Recognition of a Microbacterium siderophore-interacting protein by a nanobody

The target was a siderophore-interacting protein from Microbacterium, possibly a single domain of it: MSRPSGGSWLHRSARGAVSGSAGHGRAVGELAAAARAGDAAGVAQLLRPGVMLTVDGGGVVAAPDVAVEGVMPVASFLVDLLTQPRAAVRVESVNGVPGIVVCRDGRVVGVLSVRVRGRRILEAWLVANPDKLTRWTC

The starting binder was a nanobody (VHH): QVQLQESGGGLVQAGGSLRLSCAGSGRTSSIFSMAWFRQAPGKEREFVSSILRRSGVTVYRDSVKGRFTIARDNAANAVYLQMNSLKPEDTAVYYCAAFELFGSKTYWGQGTQVTVSS

The site comprised a largely nonpolar target loop (V60 to V68), a helix bearing P73, F77, D80 and L81, and a basic patch of R86, R104 and R107. Numbering is sequential along each chain and follows no antibody scheme. All structures and effects were computed, not measured by experiment. Each mutant was made from the best design so far, called the template, and compared with it. Substituted residues always belong to the binder.

Mutant 1. L52->F altered a CDR2 contact with target F77 and D80, and F99->L a CDR3 contact with target G57 and V60. The pair was predicted to weaken binding. The nanobody shifted, F52 lay against target V66 and F77, and L99 only grazed target V60. Binder S55 also lost a hydrogen bond to target D80, which may have contributed.

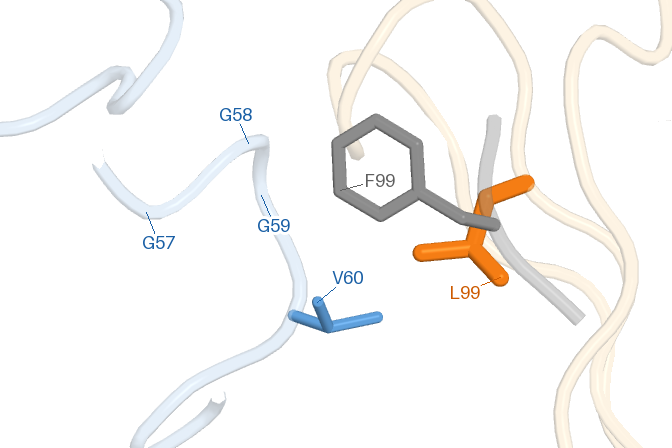
F99->L near target G57 to V60, with the old side chain gray, the new one orange and target residues blue. Only one of the repeated predictions is pictured each time, with dashes for its possible hydrogen bonds; a bond that most other predictions lack is treated as absent in the text.

Mutant 2. R54->N and S55->N replaced CDR2 residues that hydrogen-bonded to target T83 and D80, respectively. Predicted binding was greatly reduced, and no reliable pose emerged. Although asparagine is polar, it may have lacked the geometry to reproduce those bonds.

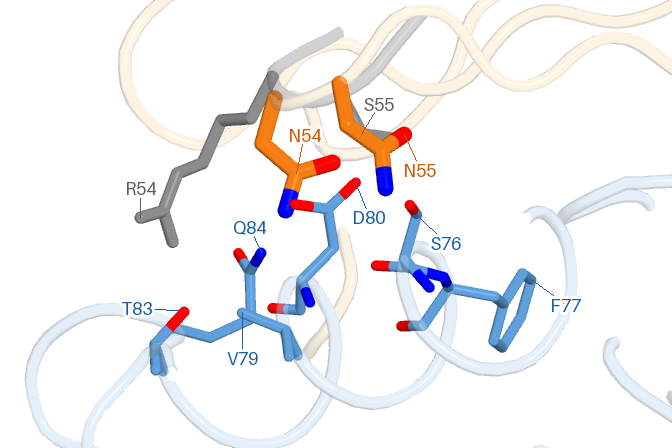
R54->N and S55->N near target D80 and T83, with the mutant laid onto the template's pose.

Mutant 3. S30->D changed a CDR1 residue with no steady partner, while F102->L removed a CDR3 ring lying among target Q84, A87, V102, R104 and V109. The combination was predicted to be advantageous and became the template. D30 formed salt bridges with target R86 and R104, and L102 retained target Q84, V102 and V109. Charge complementarity, an easier fit for leucine, or both could account for the gain.

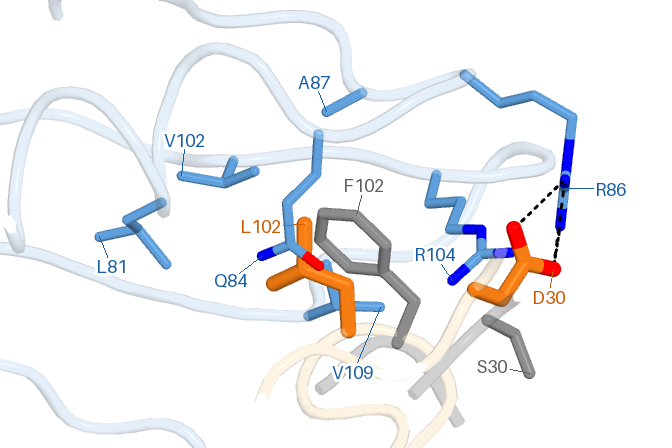
S30->D and F102->L near target Q84, R86, V102, R104 and V109.

Mutant 4. D30->P removed the partner of target R86 and R104, and F32->L replaced a CDR1 ring resting on target F77, D80, L81 and Q84. This was computed to be highly unfavorable. P30 merely brushed target Q84, and L32 kept only target F77 and D80. Lost charge pairing and thinner coverage of the helix were both plausible causes.

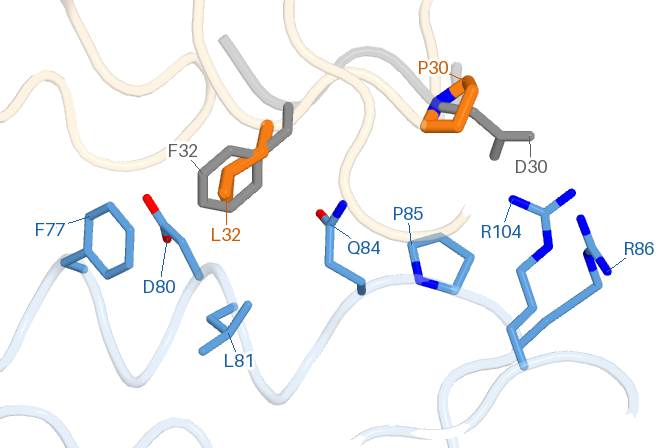
D30->P and F32->L near target F77, L81, R86 and R104.

Mutant 5. V57->Q and L101->N put amides where nonpolar side chains had met the target, V57 at P73 and L101 at L126 and A128. They were predicted to diminish binding sharply. In a shifted pose, Q57 added a hydrogen bond to target S76, and N101 lay against target R104. The new bond probably did not repay the cost of removing water from two polar groups.

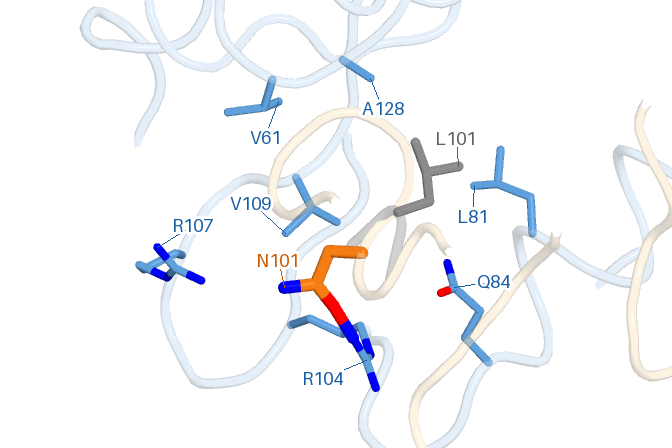
L101->N near target L81, R104 and A128.

Mutant 6. L101->V shortened the side chain touching target L126 and A128, and G103->L replaced a glycine that skimmed target R104. Predicted binding was greatly improved, and both substitutions entered the template. V101 settled on target L81 and Q84, and the L103 backbone hydrogen-bonded to target R107, although binder D30 lost its salt bridge to target R104. Because the new bond used the main chain, the benefit may have come from a reseated CDR3.

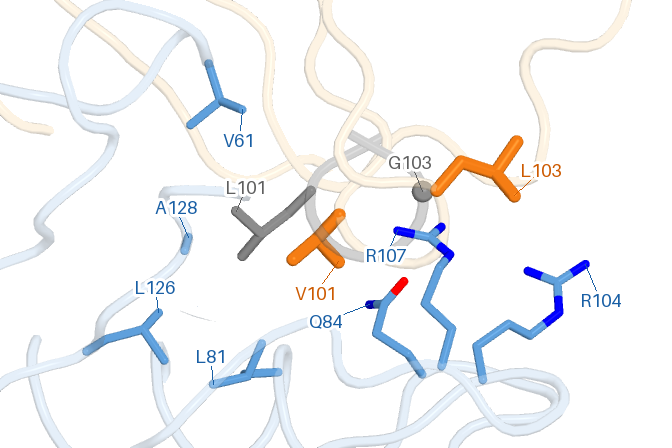
L101->V and G103->L near target L81, Q84, R104 and R107.

Mutant 7. L52->Y enlarged the residue on target F77 and D80, and V101->T introduced a hydroxyl beside target L81 and Q84. The mutant was predicted to be severely damaging and could not be placed with confidence. Crowding at 52 or polarity at 101 might have been responsible, but there were no contacts to examine.

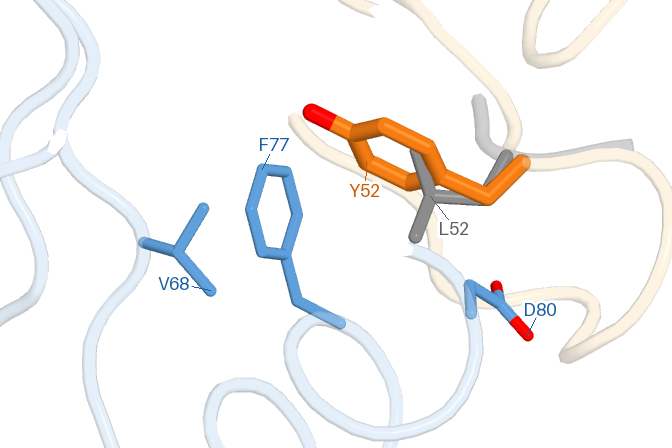
L52->Y near target V68, F77 and D80.

Mutant 8. F32->A removed the ring covering target F77, D80 and L81, while R54->T shortened a residue that touched target D80 and hydrogen-bonded to target T83. A large loss of binding was predicted, with no dependable pose. Two smaller side chains presumably left too little contact with the helix.

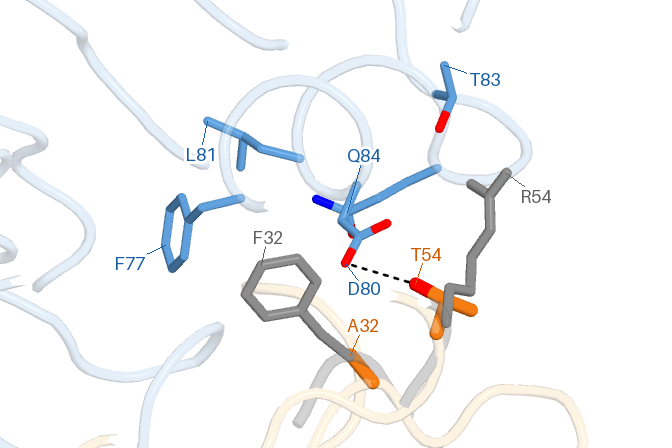
F32->A and R54->T near target F77, D80, L81 and T83.

Mutant 9. F99->T replaced a contact with target V61, and L102->T one with target Q84, A87 and R104. Together they were computed to be unfavorable. T99 hydrogen-bonded to the backbone of target A62, but T102 kept only target R104, and binder V101 left target L81. The lost nonpolar packing seemed to outweigh the new contacts.

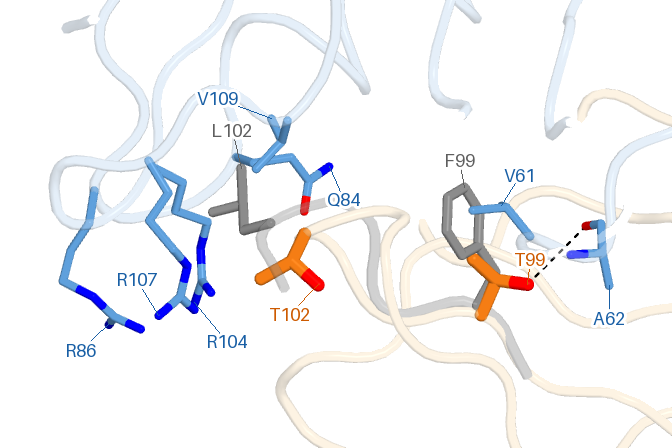
F99->T and L102->T near target V61, A62, Q84 and R104.

Mutant 10. F32->W and L52->I changed two residues that shared target F77 and D80, with F32 also reaching target L81. The pair was predicted to weaken binding greatly, and its placement was uncertain. Both residues remained hydrophobic, suggesting that shape mattered at one position or both.

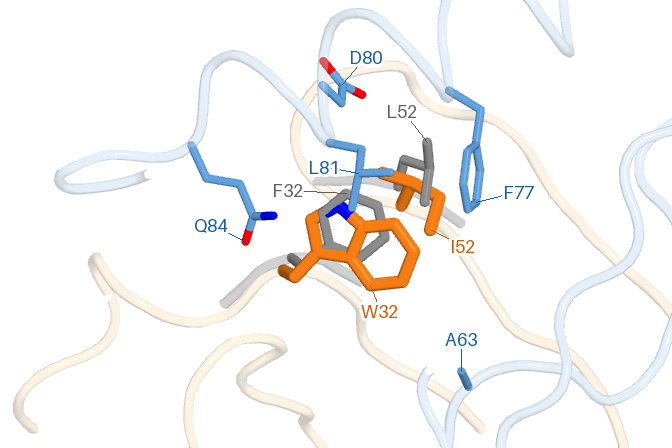
F32->W and L52->I near target F77, D80 and L81.

Mutant 11. L52->V trimmed the residue on target F77 and D80, and V101->E placed a charge where valine had met target L81 and Q84. Predicted binding was reduced. The pose shifted, and V52 kept its partners. E101 formed salt bridges with target R104 and R107 but approached target D105, whose like charge may have offset the attraction.

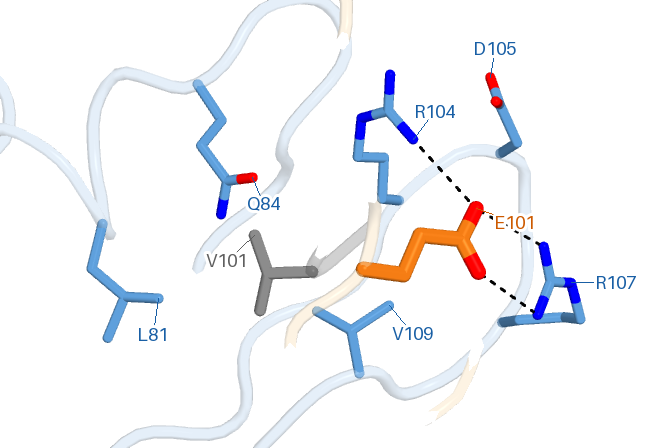
V101->E near target R104, D105 and R107.

Mutant 12. V59->T and F99->Y each introduced a hydroxyl against the target loop, where V59 had touched target P64 and V66, and F99 target V61. They were predicted to diminish binding. T59 moved to target V68, and Y99 made only marginal contact with target A128. This nonpolar surface probably suited hydrocarbon side chains better.

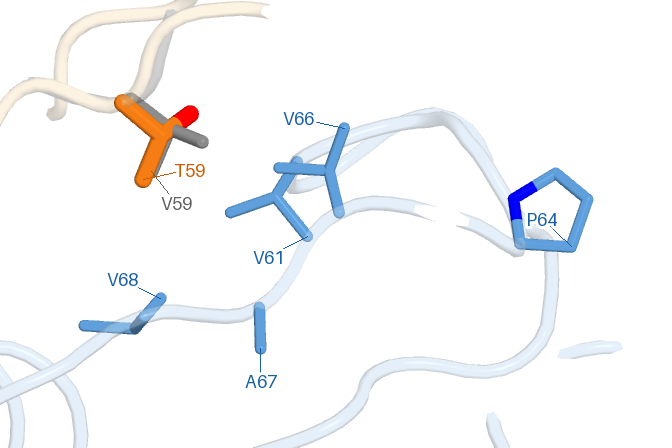
V59->T near target P64, V66 and V68.

Mutant 13. D30->M removed a carboxylate that by now only grazed target Q84, and L102->F restored the ring where leucine touched target Q84, A87 and R104. The result was computed to be strongly unfavorable. M30 scarcely reached target R104, while F102 lay among target L81, Q84, V102 and V109. Losing a negative charge near the basic patch, or accommodating the bulkier ring, could have been costly.

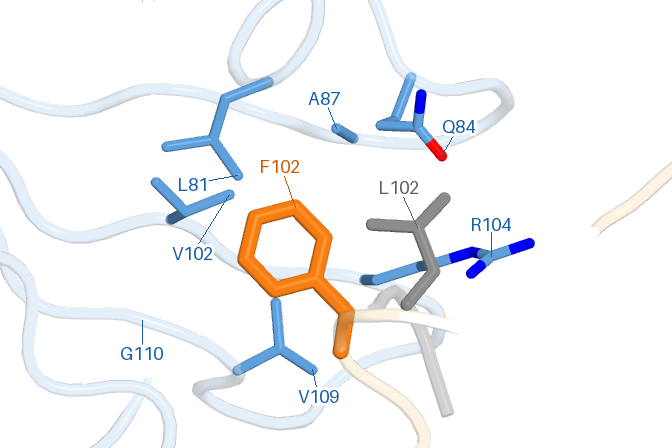
L102->F near target L81, Q84, V102 and V109.

Mutant 14. L102->F again replaced the contact with target Q84, A87 and R104, now with S104->E at a serine lightly touching target V61, R107, V109 and P130. Predicted binding fell steeply. In a shifted pose, F102 met target L81, V102, V109 and G110, and binder E104 formed a salt bridge with target R104. Binder F47 and V59 both lost target P64, suggesting that the local gains came at the expense of the wider fit.

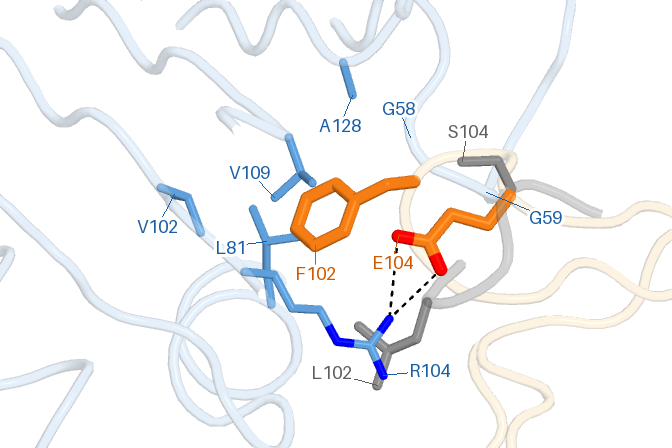
L102->F and S104->E near target L81, V102, R104 and V109, with the template laid onto the mutant's pose.

Mutant 15. F99->I replaced the ring on target V61, and L103->E changed a residue whose backbone bonded to target R107. The pair was predicted to boost binding and was carried forward. I99 rested on target A62, and E103 formed salt bridges with target R86 and R104. Binder T106 and W108 gained contacts with the nonpolar loop, although V101 lost target L81 and Q84. Charge pairing and better seating on the loop may both have helped.

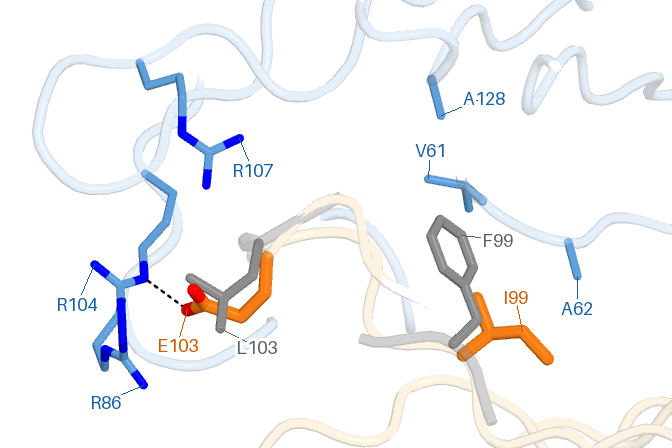
F99->I and L103->E near target A62, R86 and R104.

Mutant 16. F32->Y added a hydroxyl to the ring on target F77, D80, L81 and Q84, and V57->F enlarged the residue on target P73. This was predicted to be damaging. Y32 hydrogen-bonded to the backbone of target F77 but lost target Q84, F57 spread over target M72, P73 and S76, and binder V59 left target P64. These mixed changes did not clearly explain the result.

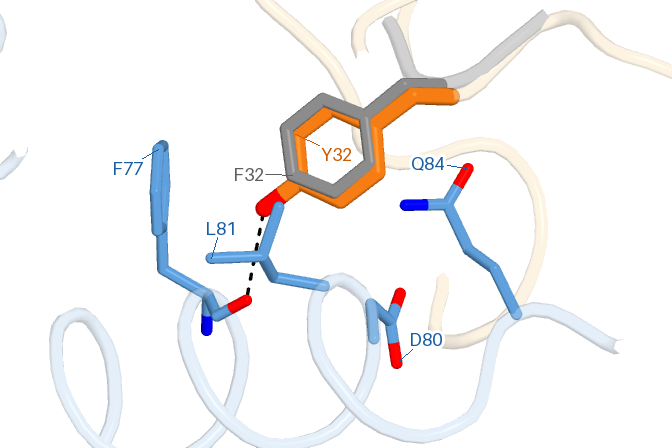
F32->Y near target F77, D80, L81 and Q84.

The best design was mutant 15, whose predicted binding was greatly improved over the start. It carried S30->D, F99->I, L101->V, F102->L and G103->E, the last by way of leucine, and its interface was modelled with confidence.

Its sequence was: QVQLQESGGGLVQAGGSLRLSCAGSGRTSDIFSMAWFRQAPGKEREFVSSILRRSGVTVYRDSVKGRFTIARDNAANAVYLQMNSLKPEDTAVYYCAAIEVLESKTYWGQGTQVTVSS

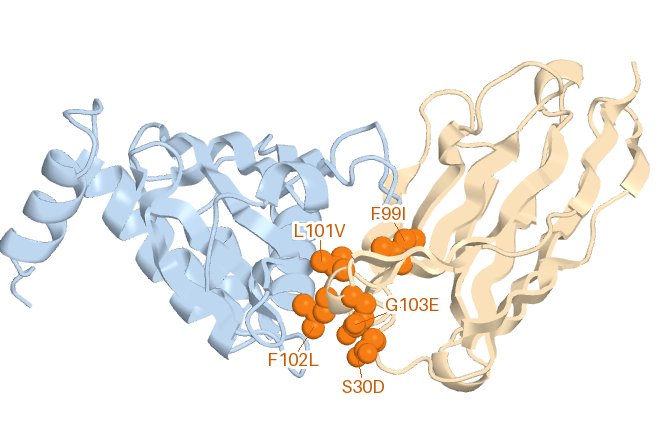
The final complex, with the target pale blue, the binder pale orange and side chains differing from the start as orange spheres.

The predictions favored acidic side chains at binder positions 30 and 103, facing the target's basic patch, with valine at 101 and leucine at 102. On the target helix they favored binder F32, L52 and V57 for packing, and retention of R54 and S55, the latter hydrogen-bonded to target D80. Against target A62 and P64 they favored a nonpolar face made of binder F37, F47, V59, I99 and W108, supported by hydrogen bonds from binder T106 to the loop's backbone.

The predictions disfavored reshaping binder 32 or 52, restoring a ring at 102, and placing polar groups at 59, 99 or 101. Glutamate at 101 or 104 reached the target arginines, but came with a shifted pose and weaker predicted binding. Because substitutions were always made in pairs, each single-position preference remained an inference.